The binding site on ClpS, the ATP-dependent Clp protease adapter protein from Bacteroidales, posed a mixed chemical problem: hydrophobic methionine, valine and leucine side chains lay among an acidic loop and polar helical residues. A nanobody had to cover the hydrophobic groups while satisfying their polar neighbors. All structures and binding effects reported here were computed, not measured.

Target sequence: MPTPKTKGGSALKEVIRISLDEPKMFHVILHNDDVTTMEFVVHLLTTVFRKSQPAAQEIMLTVHRKGCATVGTYTYDVAYTRKSKALNMAKNAGYPLKITMEEAN

Starting nanobody: EVQLQESGGGLVQAGGSLRLSCAASGRISINFPVGWFRQAPGKEREFVAEIMWGFEITYYADSVKGRFTISRDNAKNTVYLQMNSLKPEDTAVYYCAANIGMGRSSAYWGQGTQVTVSS

Residues were numbered sequentially along each chain, not by an antibody scheme. Every substitution was made in the nanobody, and each trial was compared with the parent sequence, the best design up to that point.

The first trial made Asn99Arg in CDR3, where asparagine lay against target Thr37 and hydrogen-bonded to target Glu39. Of the two, the parent sequence was by far the better predicted binder. The variant could not be placed reliably on the target. Although arginine could in principle pair with glutamate, it may have been too long for this space.

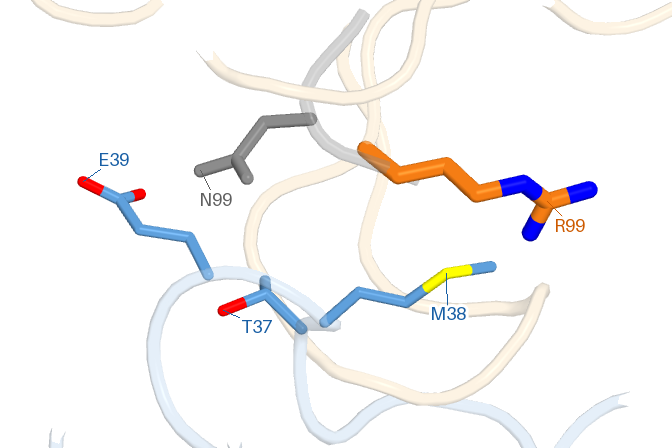
Asn99Arg laid onto the parent pose near target Thr37, Met38 and Glu39, with the old side chain gray, the new one orange and target residues blue. Each close-up shows one of several predicted models, with close polar atoms joined by dashes; a bond that most other predictions lack is treated as absent in the text.

Arg104Thr replaced a CDR3 arginine that rested on target His64. This substitution shifted predicted binding very unfavorably, and no dependable pose emerged. In the starting arrangement, the shorter threonine may have been unable to replace the histidine contact.

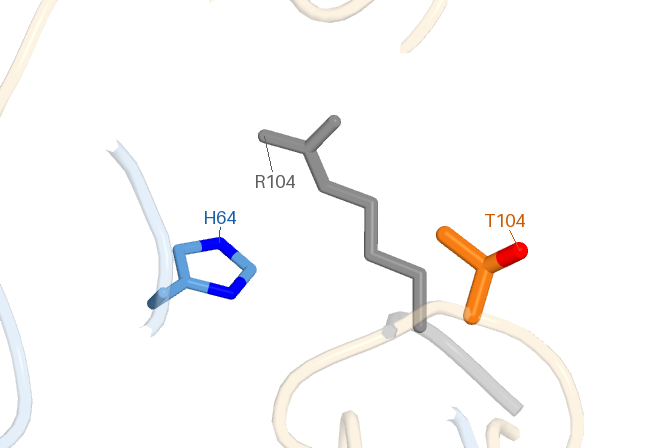
Arg104Thr beside target His64.

Phe32Leu was tested in CDR1, where the aromatic ring lay against target Glu39. The predicted verdict was a large loss. The binding mode became uncertain, perhaps because the ring had supported the loop as well as touching the target.

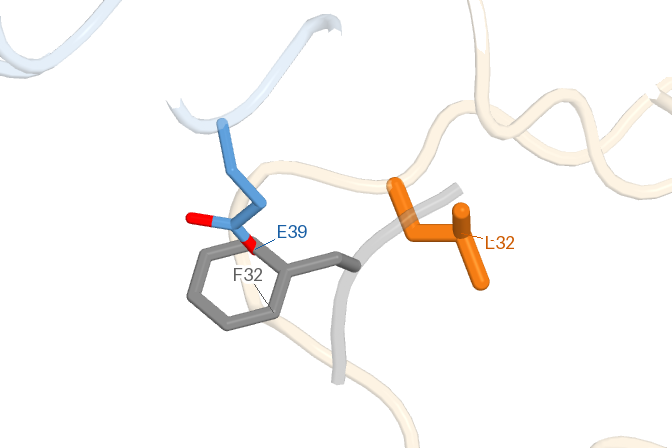
Phe32Leu beside target Glu39.

The next trial combined Asn31Gly (CDR1), Gly54Arg (CDR2) and Met102Ile (CDR3). Asn31 and Gly54 had no persistent target contacts. Met102 nestled among target Leu30, Asn32, Asp33, Thr36, Val41 and Met60, and its backbone hydrogen-bonded to target Thr36 and His64. This variant was predicted to be much weaker than the parent sequence and had no reliable pose. Disturbing the enclosed methionine was a plausible cause, but the substitutions were not separated.

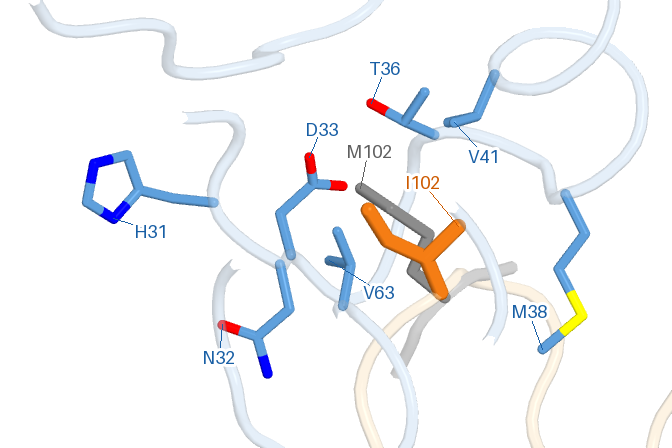
Met102Ile among target Asn32, Asp33, Thr36, Met38 and Val41.

Ile100Val shortened a CDR3 residue that touched target Met38 and formed a main-chain hydrogen bond with it. The predicted effect was strongly unfavorable, leaving no credible pose. Valine could offer the same backbone groups, so the starting arrangement may have depended on the extra side-chain contact.

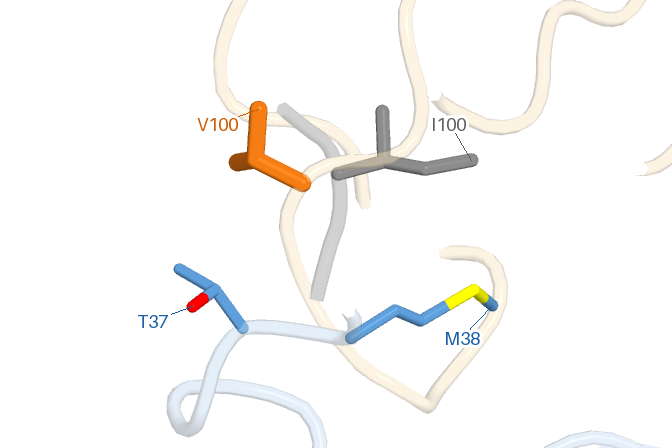
Ile100Val near target Thr37 and Met38.

Pro33Ala (CDR1), Glu56Gly (CDR2) and Gly101Asn (CDR3) were introduced together. Pro33 touched target Met38, Glu56 had no stable contact, and Gly101 only grazed target residues 34 to 38. The better predicted binder was the variant, which became the parent sequence. Ala33 kept the Met38 contact, Gly56 made none, and Asn101 hydrogen-bonded to the backbone of target Asp34.

The pose also shifted. Binder Ser29 and Asn31 engaged target Glu39 as binder Phe32 left it, and the binder Ile30 backbone bonded to target Gln57. The added polar contacts may have helped, although no single substitution could be credited.

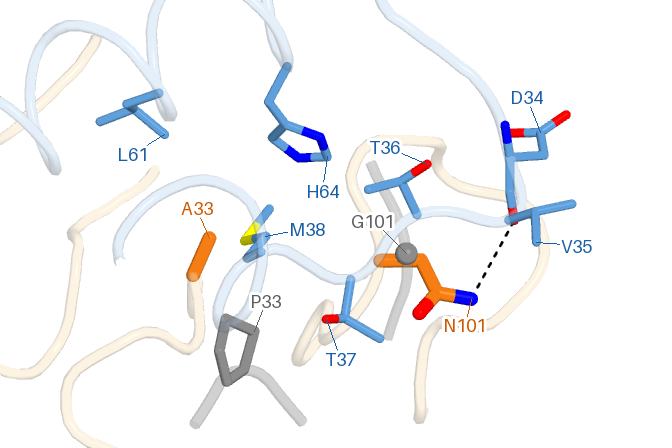
Gly101Asn and Pro33Ala with target Asp34, Val35, Thr36, Thr37 and Met38.

Phe55Thr and Tyr59Val altered CDR2. Phe55 covered target Gln53 and Pro54, with a backbone hydrogen bond to target Gln57, while Tyr59 spanned target Leu61, Arg65 and Lys66. The pair moved predicted binding sharply in the unfavorable direction. Thr55 made no lasting contact, Val59 retained only Leu61, and several CDR1 contacts disappeared. The small branched side chains probably could not cover the helix as the rings had.

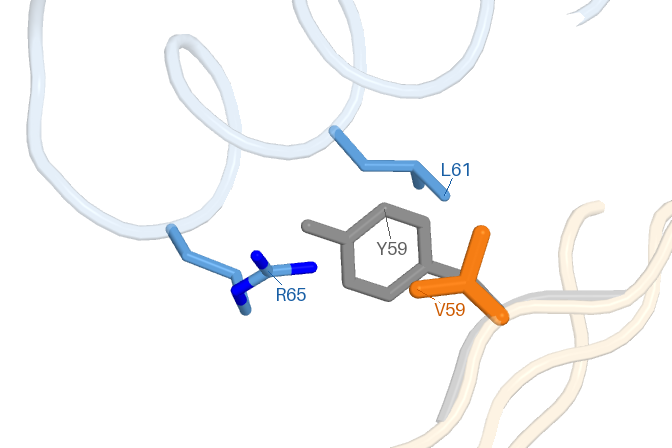
Tyr59Val near target Leu61 and Arg65, with the old binder laid onto the new pose.

Another trial combined Phe55Gly, Asn99Gly and Ile100Leu. Phe55 had the contacts just described, Asn99 now touched target His64, and Ile100 bonded to target Met38 through its backbone. The prediction was a large loss. Leu100 preserved that bond, but the glycines only brushed the target, and the salt bridge between binder Glu50 and target Arg65 was lost. Ring removal at position 55 may have contributed, as may added loop flexibility.

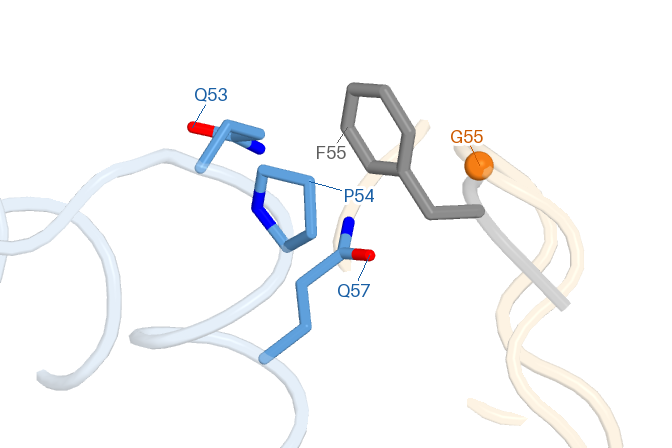
Phe55Gly with target Gln53, Pro54 and Gln57.

Ile57Leu changed the branching of a CDR2 side chain that lay against target Glu58. The variant was a weaker predicted binder than the parent sequence. Leucine reached both Gln57 and Glu58 of the target, but binder Met102 lost touch with target Asp33 and Leu97, and binder Ser29 lost its bond to target Glu39. The new shape may have displaced the binder slightly.

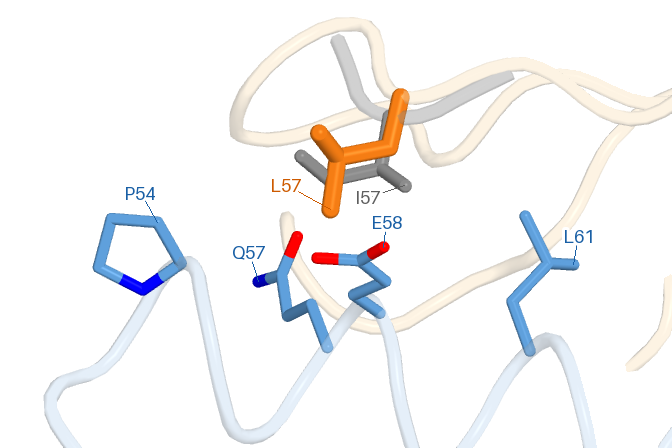
Ile57Leu near target Pro54, Gln57, Glu58 and Leu61.

Asn99Ala removed the CDR3 amide beside target His64. Its predicted effect was neutral, and the parent sequence was kept. Alanine made only marginal contact with target Met38 and His64, suggesting that the amide contributed little in this pose.

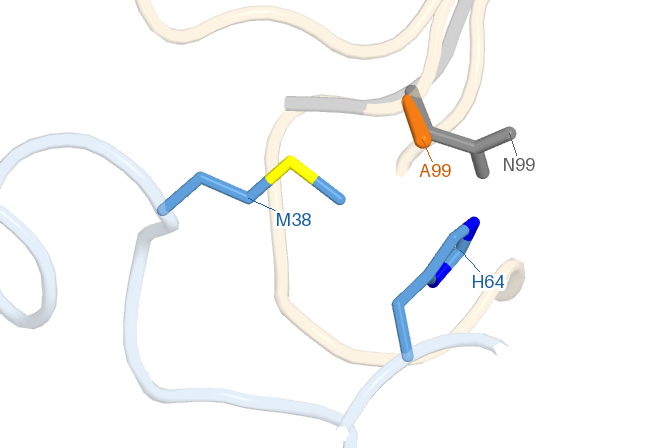
Asn99Ala near target Met38 and His64.

Met52Leu and Phe55Ile in CDR2 were combined with Ser105Asn in CDR3. Met52 contacted target Met38, Gln57 and Leu61, Phe55 lay over target Gln53 and Pro54, and Ser105 grazed target Asp34. The parent sequence was the better predicted binder. Leu52 exchanged Met38 and Leu61 for target Met60, Ile55 touched Pro54 and Gln57 but not Gln53, and Asn105 had no stable contact. Binder Asn101 also lost its bond to Asp34. Poorer coverage of the helices was one possible cause.

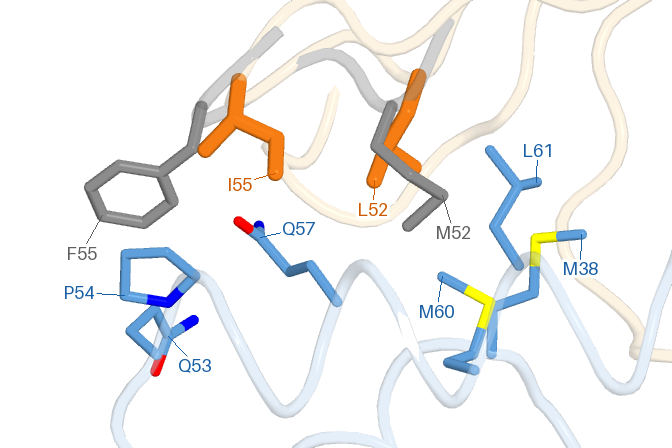
Met52Leu and Phe55Ile with target Met38, Gln53, Pro54, Gln57, Met60 and Leu61.

Ile100Lys placed a charge at the CDR3 position whose only target contact was now its main-chain bond to Met38. The substitution shifted predicted binding favorably and was carried forward. That bond persisted, binder Tyr59 gained a hydrogen bond to target Lys66, and binder Ser29 lost its bond to target Glu39. The lysine side chain had no direct partner, so the contacts did not readily explain the gain.

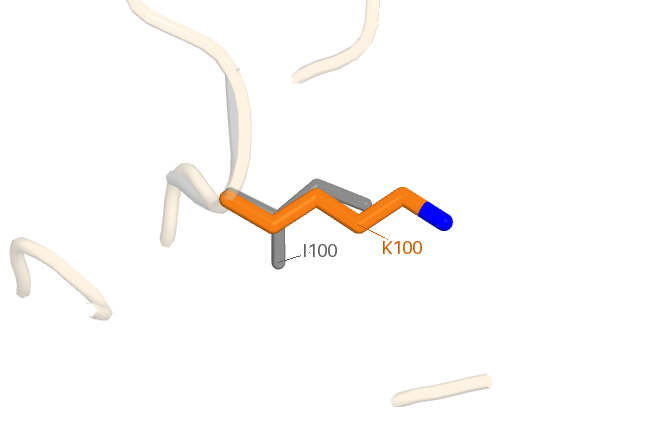
Ile100Lys, with no target residue close enough to be drawn.

Phe55Trp was paired with Arg104Thr. Phe55 lay against target Gln53, Pro54 and Gln57, while Arg104 now sat near the like-charged target Arg65. The predicted verdict was a gain, and both substitutions entered the parent sequence. Trp55 kept the same partners, and Thr104 made a backbone hydrogen bond to target Asp34. Broader aromatic coverage, relief of repulsion or both may have helped. Arg104Thr alone had fared very poorly in the starting design, so its effect probably depended on context.

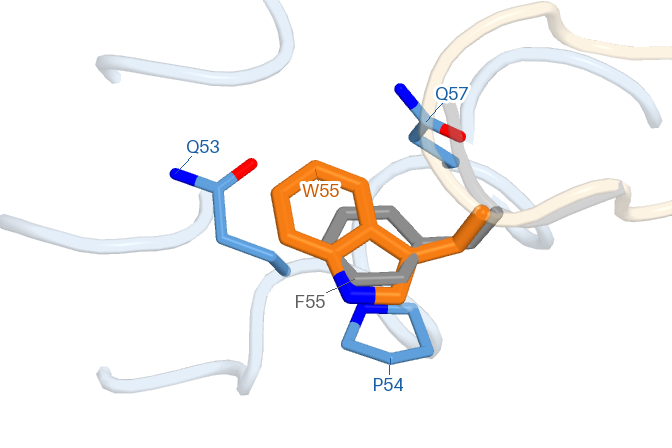
Phe55Trp against target Gln53, Pro54 and Gln57.

Trp53Leu replaced a CDR2 tryptophan that had originally touched target Met38, Val42, Gln57, Met60 and Leu61 but no longer had a persistent contact. The variant was predicted to bind more strongly and became the parent sequence. Leucine made no stable contact either, and binder Asn31 lost touch with target Val42, which left the improvement unexplained.

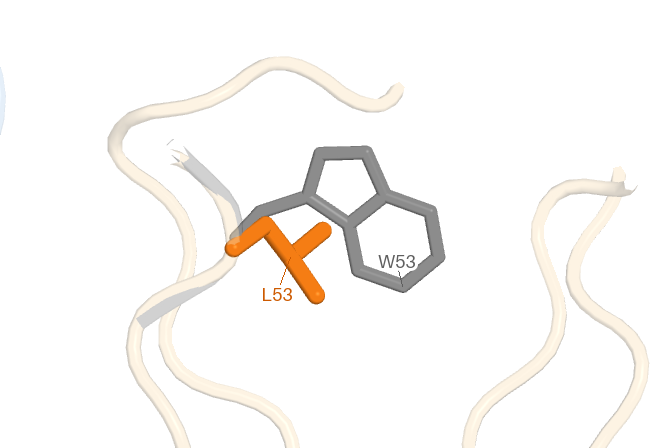
Trp53Leu, with no target residue near enough to be shown.

Met102Ile was then tested alone. The CDR3 methionine was surrounded by target Asn32, Asp33, Thr36, Val41, Met60 and Leu97. The predicted effect was unfavorable. Isoleucine kept the backbone bonds to target Thr36 and His64 and added contact with target Met38, but no longer reached Leu97. Binder Asn31 also lost its bond to target Gln57. A long, flexible side chain apparently suited this pocket better than a shorter, branched one.

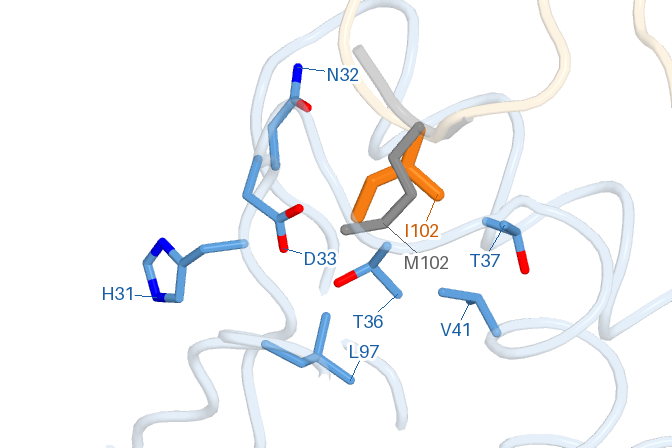
Met102Ile among target Asn32, Asp33, Thr36, Val41 and Leu97.

Asn31Gly was combined with Met102Ile. In CDR1, Asn31 touched target Glu39 and hydrogen-bonded to target Gln57, while Met102 occupied its pocket. Of the two designs, the parent sequence was the better predicted binder. Ile102 again missed target Leu97, Gly31 only skimmed target Met38 and Glu39, and binder Glu50 and Tyr59 left target Leu61. Because Met102Ile was unfavorable alone, the cost of the glycine remained unclear.

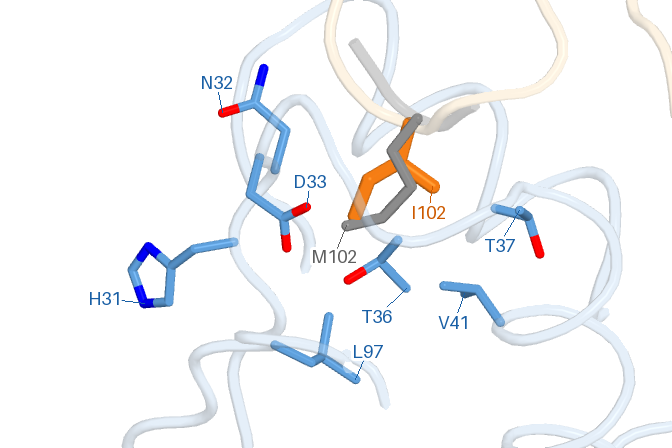
Met102Ile in the double variant, with target Asn32, Asp33, Thr36, Val41 and Leu97.

The best design overall carried Pro33Ala, Trp53Leu, Phe55Trp, Glu56Gly, Ile100Lys, Gly101Asn and Arg104Thr. It was predicted to bind far better than the starting nanobody, and its interface was modelled with confidence.

Final sequence: EVQLQESGGGLVQAGGSLRLSCAASGRISINFAVGWFRQAPGKEREFVAEIMLGWGITYYADSVKGRFTISRDNAKNTVYLQMNSLKPEDTAVYYCAANKNMGTSSAYWGQGTQVTVSS

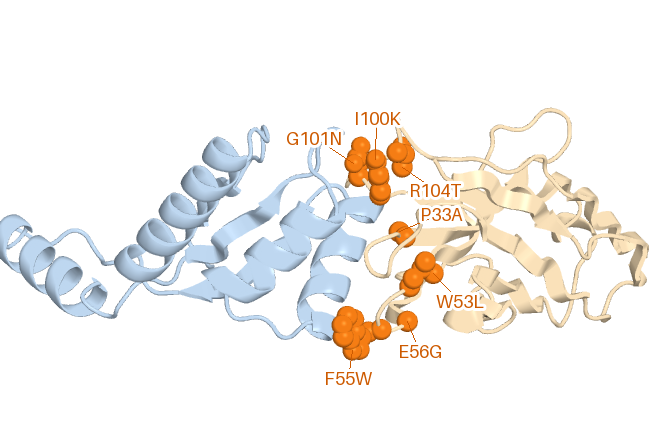
The final complex, with the target pale blue, the binder pale orange and the side chains that differ from the start shown as orange spheres.

The predictions favored a CDR3 with methionine at position 102, reaching toward target Val41, Met60 and Leu97. Around it, binder residues 100 to 104 formed hydrogen bonds, largely through backbone atoms, with target Asn32, Asp33, Asp34, Thr36, Met38 and His64. In the shifted pose, lysine was preferred to isoleucine at position 100, and alanine was tolerated at 99.

Along the target helices, the favored designs had aromatic residues at binder positions 55 and 59, methionine at 52, isoleucine at 57 and leucine at 53. Binder Glu50 paired with target Arg65, and binder Asn31 bonded to target Gln57, although neither was tested alone. The predictions argued against isoleucine at 102, leucine at 57 and combinations that removed the CDR2 rings, and more tentatively against a positive charge near target Arg65. Arginine at 99, leucine at 32 and valine at 100 were strongly disfavored in the starting design, but such preferences may change when the pose moves.